The binder covered a patch of loops and short strands, mostly near the N-terminus of a pentapeptide repeat-containing protein from Burkholderia. Leucine, valine and phenylalanine side chains lay there beside arginines and accessible backbone. The binder was an antibody Fv, numbered here sequentially along each chain. All structures and binding effects below, however believable, were computed and not measured.

Target: MEGADLSRLDLRGVRFERGALAEASFVGATLAQTAWIRCRARQTSFASADLEDARFQSCDLHDTNRRRSKLGSWCFDECHQNR

Starting antibody: VH: DVQLQESGPSLVKPSQTLSLTCSVTGDSRGIVVWSWIRKFPGNRLEYMGYVLLTGETNYNPSLKSRISITRDTSKNQYYLDLNSVTTEDTATYYCANYIGEYWGQGTLVTVSA VL: DIVLTQSPATLSVTPGNSVSLSCRASQSVKKLLHWYQQKSHESPRLLIKFANELASGIPSRFSGSGSGTDFTLSINSVETEDFGMYFCQQTLDGTGTFGGGTKLEIK

Folding the sequences together gives this model.
């Protein structure tokens, strides 16, 4: 499911476990209180997404686009990312 | 518009595997999580589990040893397999998205000798 | 395990009156609680999502409130098409647990 277009969707509370999401688009999506567990999300766009209280555990988040996203209290555990 | 429709046998013998198909038509772009829910006699709903568009699953712990939810993206279909059924598995089975804006019509499955 | 307890089990009402249905969670589910209606021989219908957000196409006489462990579905001026079963569902932990339901019936 690499490159999937999930922009502007309301996905609050969804659990993404072991998701193959590289290069996916969550632009403008509502992702508050989502859980992301062992996901491969390299180069995924979260631009303008609402990620308030989202939880990420053991995810590959390298090169993600987080411009203008609402990042609130991100909770990371053992994730790989660049700032 | 998205439409979901369950199909499969209406009668299954005890100890066999119950197998159902959810066929999806219309624009399913907004559906990331595909769920199975069942309604027992007496109006009790049980969430059985789901599969993500990426193939990952999450199952109700009470069913974990017997349930499998899978997908075939080329056919736009989602499947439920429930192994080793008993008469207590008699229920109406629904497919739906995660926070169910879209539901199938439901299919009654009776488990009887 | 998160248990949802709905009360009352049955609620009899004359059309035109207002009612409130209760759903109580055994532990906090924050606002990840949703309400469904199911009439005889129909599939469930989403009414309220995330405790207080009206689902698309649902009349404004339905409303939801609450957070944490105590939630209420309110129906102002019950209409004859409103009779049936009402279920709450939590989605905090991925198990999707439903409550036992409340039957709304004509008095």
């Amino acid at each position: 499911m690499e490159g999937a277009d999930l922009s502007r969707l309301d996905l609050r509370g969804v659990r993404f476990e072991r998701g193959a999401l590289a290069e996916a688009s969550f632009v403008g999506a509502t992702l508050a209180q989502t859980a992301w567990i062992r996901c491969r999300a390299r180069q995924t766009s979260f631009a303008s997404a609402d990620l308030e209280d989202a939880r990420f555990q053991s995810c590959d988040l390298h090169d993600t686009n987080r411009r203008r996203s609402k990042l609130g209290s991100w909770c990371f555990d053992e994730c790989h990312q660049n700032r | 518009d998205v439409q979901l429709q369950e199909s499969g046998p209406s009668l299954v013998k005890p100890s066999q595997t119950l197998s159902l198909t959810c066929s999806v038509t219309g624009d399913s772009r907004g559906i990331v999580v595909w769920s199975w829910i069942r309604k027992f006699p007496g109006n009790r709903l049980e969430y059985m589990g789901y599969v993500l568009l990426t193939g990952e699953t999450n199952y109700n712990p009470s069913l974990k040893s017997r349930i499998s939810i899978t997908r075939d993206t080329s056919k736009n279909q989602y499947y439920l397999d429930l192994n080793s059924v008993t008469t207590e598995d008699t229920a109406t089975y629904y497919c739906a998205n995660y926070i169910g804006e879209y539901w199938g019509q439901g299919t009654l499955v009776t488990v009887s000798a | 395990d998160i248990v949802l307890t709905q009360s009352p089990a049955t609620l009899s009402v004359t059309p035109g009156n207002s009612v409130s249905l209760s759903c109580r969670a055994s532990q906090s589910v924050k606002k990840l609680l949703h309400w469904y209606q199911q009439k005889s021989h129909e599939s469930p219908r989403l009414l309220i999502k995330f405790a207080n957000e009206l689902a698309s196409g649902i009349p404004s006489r339905f409303s939801g409130s609450g957070s944490g462990t105590d939630f209420t579905l309110s129906i102002n001026s019950v209409e004859t098409e409103d009779f049936g079963m009402y279920f709450c569902q939590q989605t905090l932990d991925g198990t999707g647990t439903f409550g036992g339901g409340t039957k709304l019936e004509i008095k």

At the start, heavy-chain V32, V33, L52, L53 and Y98 covered hydrophobic target residues, including L6, L11, V14 and F16, while heavy-chain Y50 hydrogen-bonded to the backbone of target R15. Light-chain F50 and E53 met target R12 through packing and a salt bridge, respectively. Each mutant was made from, and compared with, the best design so far, called the incumbent.

The first mutant, heavy-chain L53V with light-chain K49R, was predicted to be harmless but no improvement. The shorter valine in CDR-H2 only grazed target M1 and L6, against which leucine had packed. The framework arginine brought positive charge near target R12. Small contact gains elsewhere may have offset these drawbacks, and the starting design remained the incumbent.

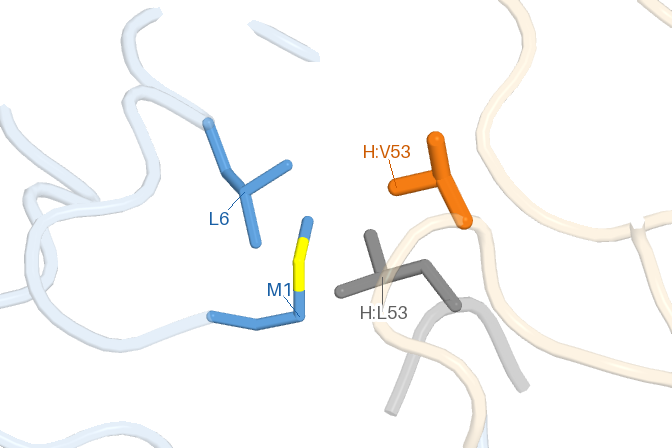
Heavy-chain L53V near target M1 and L6, with the old side chain gray, the new one orange and target residues blue, as in all close-ups. In every panel, a dashed line is a polar contact in that particular model; the description keeps to bonds found in a majority of the models.

Heavy-chain N58F with light-chain L32I came out behind in the prediction. The asparagine in CDR-H2 had lightly touched target R15, and the leucine in CDR-L1 had brushed target G13 and Q33. The mutant could not be placed reliably on the target, so its contacts offered no explanation.

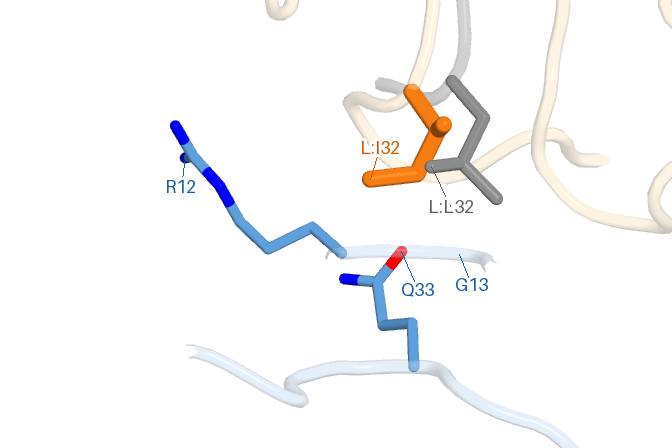
Light-chain L32I with target R12, G13 and Q33.

Heavy-chain E56I together with light-chain T91H gave a far better predicted binder. Glutamate in CDR-H2 had rested against target R18, whereas isoleucine packed against target F16, G19 and L21 in a shifted pose. A nonpolar side chain plausibly suited that surface, since it could bury hydrophobic area without the cost of stripping water from a charge. The histidine in CDR-L3, like the threonine before it, only skimmed target G13, although its contribution could not be separated out. Both replacements passed into the new incumbent.

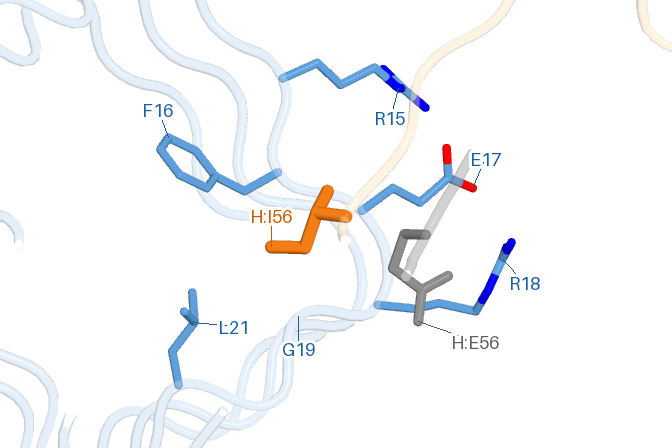
Heavy-chain E56I with target R15, F16, E17, R18, G19 and L21.

The light-chain pair L32F and F50V was predicted to destabilize the complex severely. In the incumbent, L32 lay against target R12, G13 and Q33, and F50 in CDR-L2 also supported R12. Enlarging one side chain while shrinking the other may have spoiled the fit around this arginine, but no dependable pose emerged to confirm it.

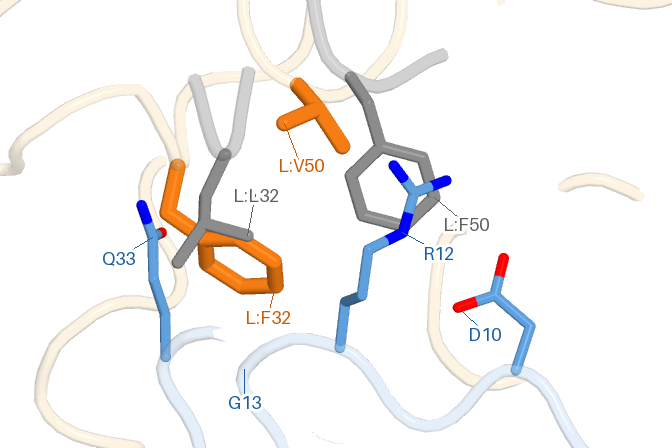
Light-chain L32F and F50V with target D10, R12, G13 and Q33.

Combining heavy-chain T54N and Y98F was predicted to be harmful. Tyrosine in CDR-H3 had hydrogen-bonded to the target backbone along R12, G13 and V14. Phenylalanine still packed there but lacked the hydroxyl for such bonds, a likely cost. The asparagine in CDR-H2 reached target M1, while across the interface light-chain D93 lost its salt bridge to target R15.

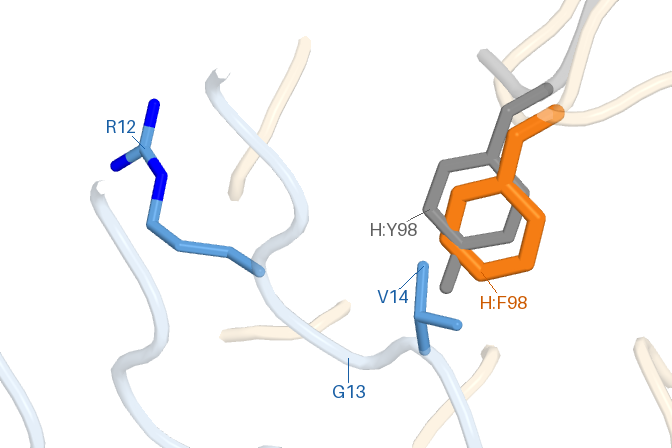
Heavy-chain Y98F with target R12, G13 and V14.

With heavy-chain Y50E and light-chain G94P, the antibody was a poorer predicted binder. Glutamate in CDR-H2 found no stable contact to replace the tyrosine's bond to the target R15 backbone. Proline in CDR-L3 leaned on R15 but gave up the glycine's backbone hydrogen bond with target G13, consistent with proline having no amide hydrogen to donate.

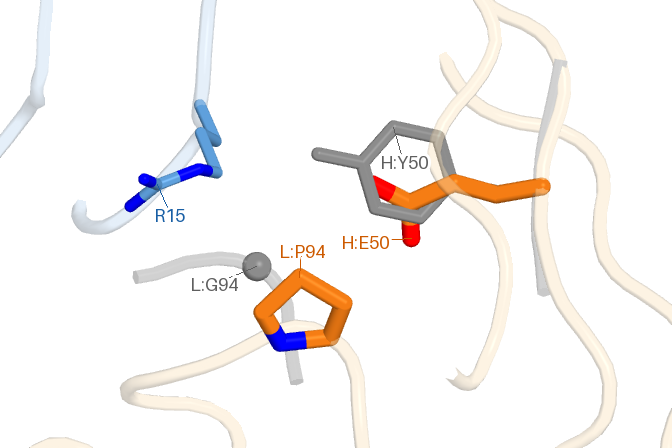
Light-chain G94P and heavy-chain Y50E near target R15, with the old binder laid onto the new pose.

Next came heavy-chain L52F and light-chain D93M, which fell behind the incumbent in the prediction. The larger ring in CDR-H2 extended the leucine's contact with target F16 to L6 and L11. In CDR-L3, however, methionine traded the aspartate's salt bridges with target R15 and R55 for packing against A35. The added nonpolar contact apparently did not repay the lost charge pairing.

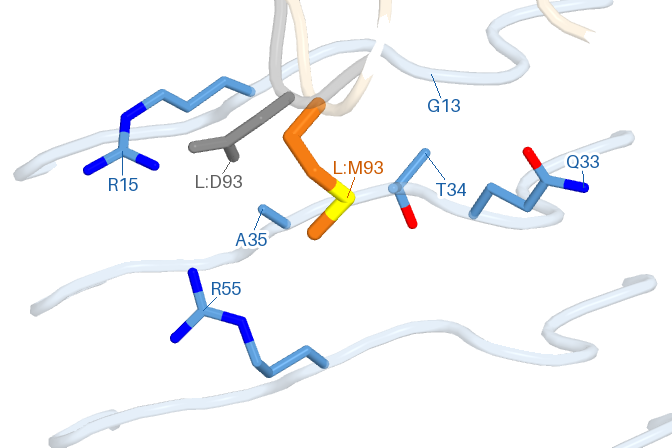
Light-chain D93M with target G13, R15, Q33, T34, A35 and R55.

Heavy-chain V33I and light-chain K30G were together predicted to stabilize the complex. Valine in CDR-H1 had scarcely reached target L11 and V14 in the incumbent, and isoleucine, one carbon larger, packed against both. Glycine in CDR-L1 surrendered most of the lysine's contact with target Q33, but also removed a positive charge that had sat near target R55 in the starting pose. Light-chain F50 gained contact with target D10 as well. Either replacement could have helped, and this mutant became the incumbent.

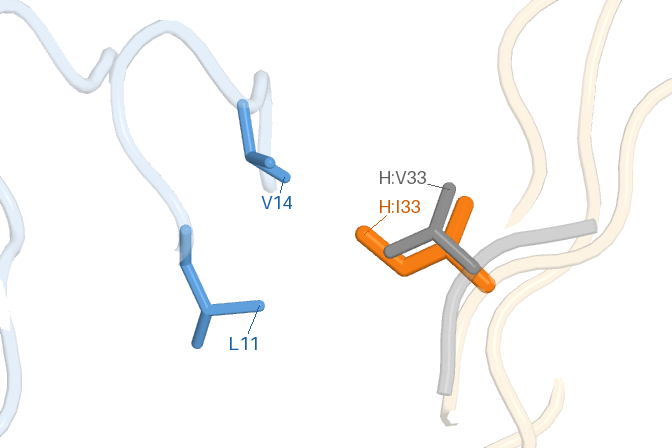
Heavy-chain V33I with target L11 and V14.

The prediction put heavy-chain I56T with light-chain F50P far behind. Threonine, smaller and more polar than isoleucine, left target F16, G19 and L21 and merely brushed E17. Proline stayed against target R12, with a backbone hydrogen bond to it, but lost the ring's contact with D10. Reduced packing at both sites probably contributed, as may the loss of the heavy-chain Y98 bond to the R12 backbone.

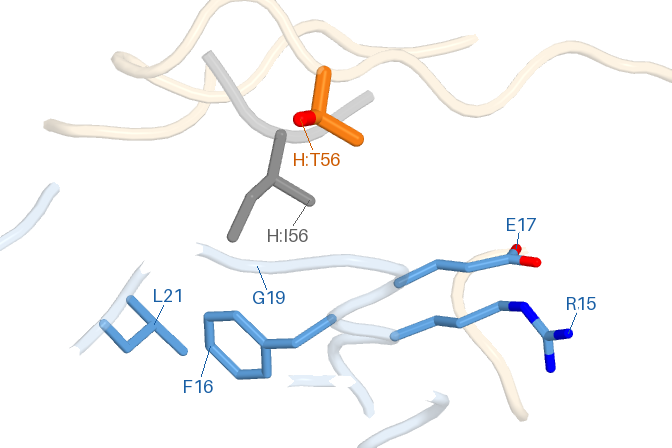
Heavy-chain I56T with target R15, F16, E17, G19 and L21.

Heavy-chain Y50R plus light-chain D93G was predicted to be very harmful. Arginine preserved the hydrogen bond to the target R15 backbone, but glycine had no side chain to pair with target R15 and R55. Backbone bonds from heavy-chain Y98 to target V14 and from light-chain G94 to target G13 also disappeared. Adding a positive charge while deleting a negative one likely suited this basic patch poorly.

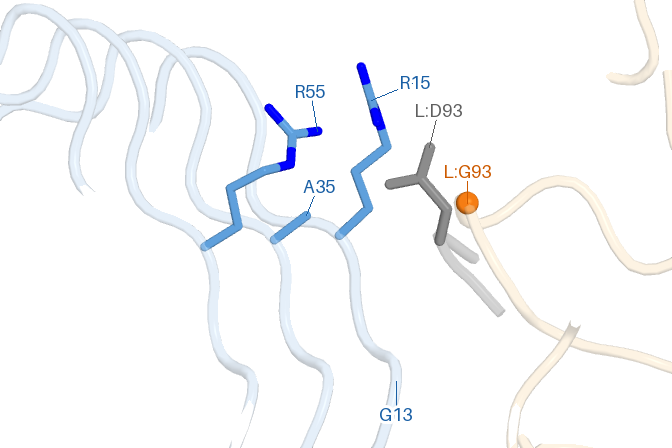
Light-chain D93G with target G13, R15, A35 and R55.

A mutant carrying heavy-chain Y50F and I56F was a poorer predicted binder. Without its hydroxyl, residue 50 packed against target V14 and no longer bonded to the R15 backbone. The ring at 56 kept target F16 but exchanged G19 and L21 for M1 and R15. Heavy-chain I33 and L52 lost packing too, suggesting that the new rings disturbed the surrounding fit.

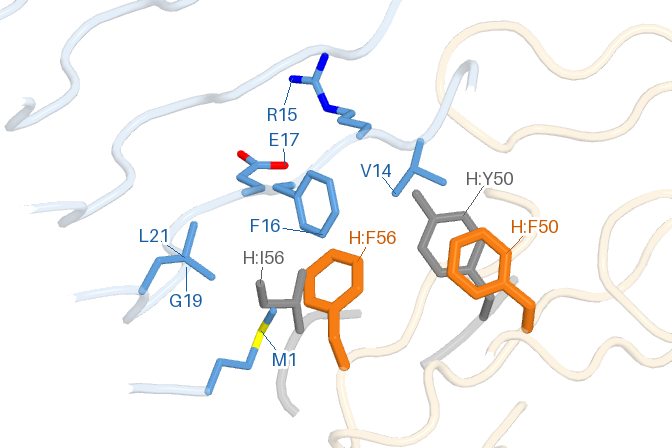
Heavy-chain I56F and Y50F with target M1, V14, R15, F16, E17, G19 and L21.

Pairing heavy-chain V32I with L52F was predicted to destabilize the complex. Isoleucine in CDR-H1 kept target L9 but swapped L6 for L11, and phenylalanine added target V14 to its contact with F16. Meanwhile heavy-chain I33 lost target L11, and heavy-chain I56 lost F16 and G19. The enlarged side chains seemed to gain contact at their neighbors' expense.

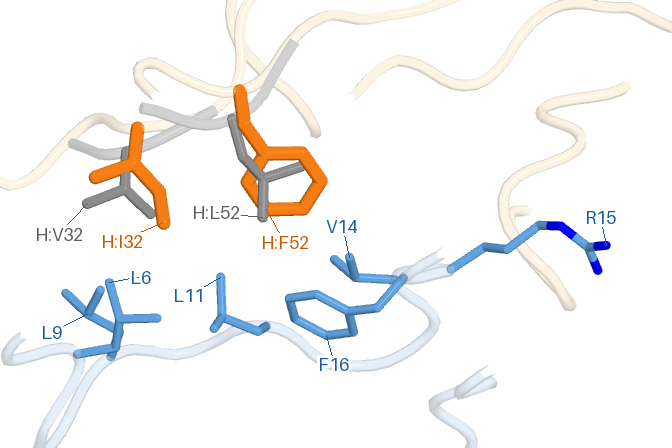
Heavy-chain V32I and L52F with target L6, L9, L11, V14, R15 and F16.

Light-chain K31Q and F50A came out behind in the prediction. Glutamine in CDR-L1 was as marginal to target Q33 as lysine had been. Alanine was too short to reproduce the ring's packing against target D10 and R12, which made it the likelier cause. Light-chain K49 gained a salt bridge to D10, but also came close to the positive charge of R12.

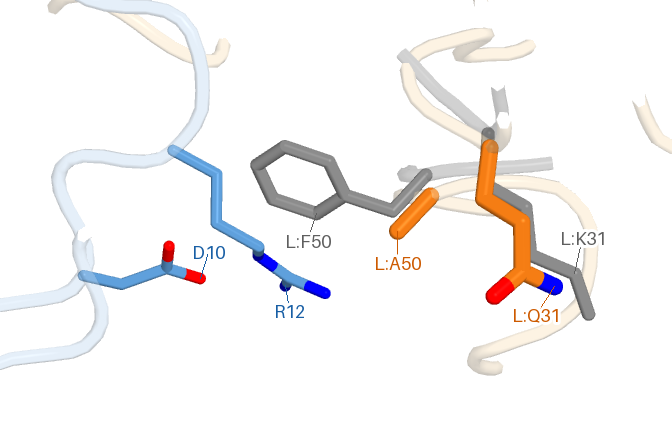
Light-chain F50A and K31Q with target D10 and R12.

Heavy-chain G30S with I56Y made a much poorer predicted binder. Serine in CDR-H1, like glycine, hardly touched target L9. Tyrosine lay against target R18 and G19 and hydrogen-bonded to the A20 backbone, but abandoned F16 and L21. Heavy-chain Y98 also lost its bond to target V14. The new polar contact seemed a poor substitute for the isoleucine's hydrophobic fit.

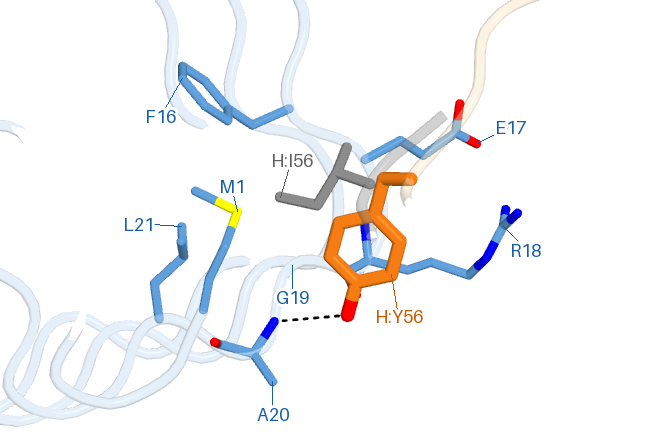
Heavy-chain I56Y with target M1, F16, E17, R18, G19, A20 and L21.

For heavy-chain I33K and light-chain G30S, the predicted harm was large. Lysine made no lasting contact where isoleucine had covered target L11 and V14, presumably because that nonpolar surface offered nothing to its charge. Serine gained a hydrogen bond to target Q33, but heavy-chain I56 slipped off target L21 and heavy-chain Y98 lost its bond to V14.

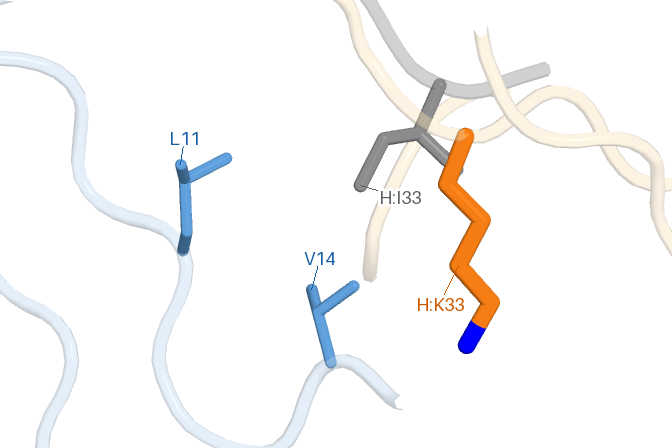
Heavy-chain I33K with target L11 and V14.

Light-chain G30R and D93N were jointly predicted to be harmful. Arginine reached farther than glycine, packing against target Q33 and forming a salt bridge with target D53. Asparagine made a backbone hydrogen bond with target G13 but lost the salt bridges to R15 and R55. Because it resembles aspartate in shape, the result suggested that the charge itself mattered.

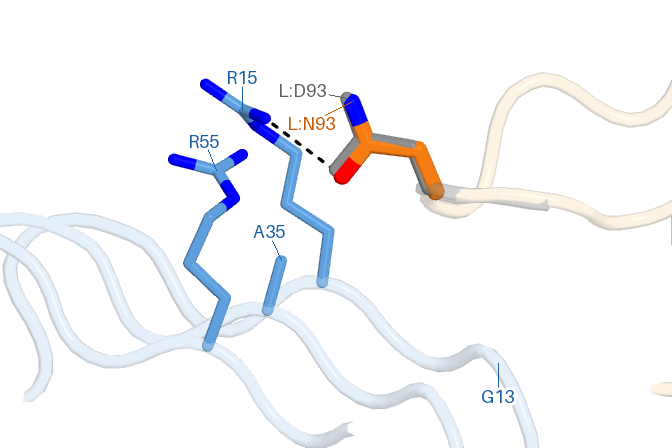
Light-chain D93N with target G13, R15, A35 and R55.

Heavy-chain G30F with Y50D trailed the incumbent in the prediction. Despite its bulk, phenylalanine remained at the fringe of target L9. Aspartate, like glutamate earlier, held no consistent target contact. Heavy-chain N58 took over the tyrosine's bond to the target R15 backbone, but light-chain G94 lost its bond with target G13, so the compensation appeared incomplete.

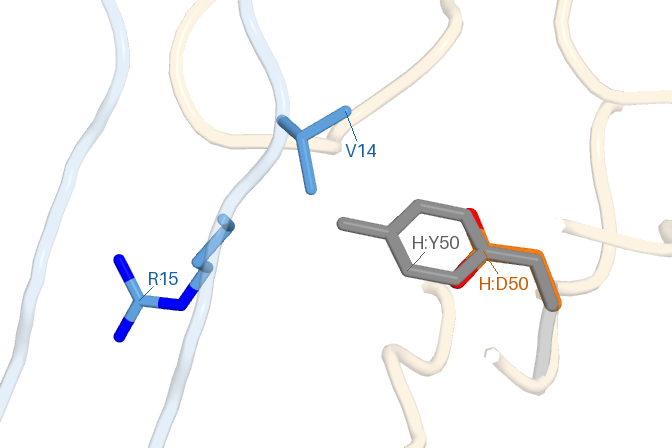
Heavy-chain Y50D with target V14 and R15.

The best design overall carried heavy-chain V33I and E56I and light-chain K30G and T91H. It was a far better predicted binder than the starting antibody, with an interface modelled at moderate confidence.

Final antibody: VH: DVQLQESGPSLVKPSQTLSLTCSVTGDSRGIVIWSWIRKFPGNRLEYMGYVLLTGITNYNPSLKSRISITRDTSKNQYYLDLNSVTTEDTATYYCANYIGEYWGQGTLVTVSA VL: DIVLTQSPATLSVTPGNSVSLSCRASQSVGKLLHWYQQKSHESPRLLIKFANELASGIPSRFSGSGSGTDFTLSINSVETEDFGMYFCQQHLDGTGTFGGGTKLEIK

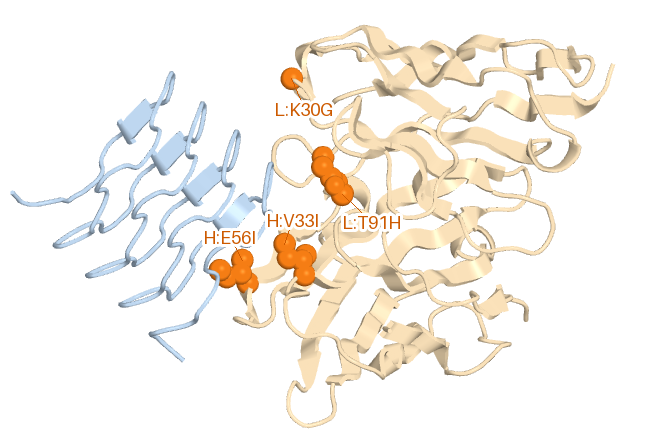
The whole final complex, with the target pale blue, the binder pale orange and side chains that differ from the start as orange spheres.

Since replacements always came in pairs, preferences at single positions remained inferences. On the target's hydrophobic surface, the predictions favored medium-sized aliphatic side chains: heavy-chain V32 against L6 and L9, I33 against L11 and V14, L52 against F16, and I56 against F16, G19 and L21. Along the target backbone from R12 to R15, they favored hydrogen bonds from heavy-chain tyrosines 50 and 98 and light-chain G94. Around target R12, they favored the aliphatic light-chain L32, aromatic F50 and acidic E53, while target R15 and R55 were best met by the negative charge of light-chain D93.

The predictions argued against placing charge on the hydrophobic patch, crowding it with aromatic rings at heavy-chain 52 or 56, replacing the two tyrosines, shrinking light-chain F50 or neutralizing light-chain D93. New contacts were generally a poor trade when they displaced this combination of close packing, backbone hydrogen bonds and complementary charge.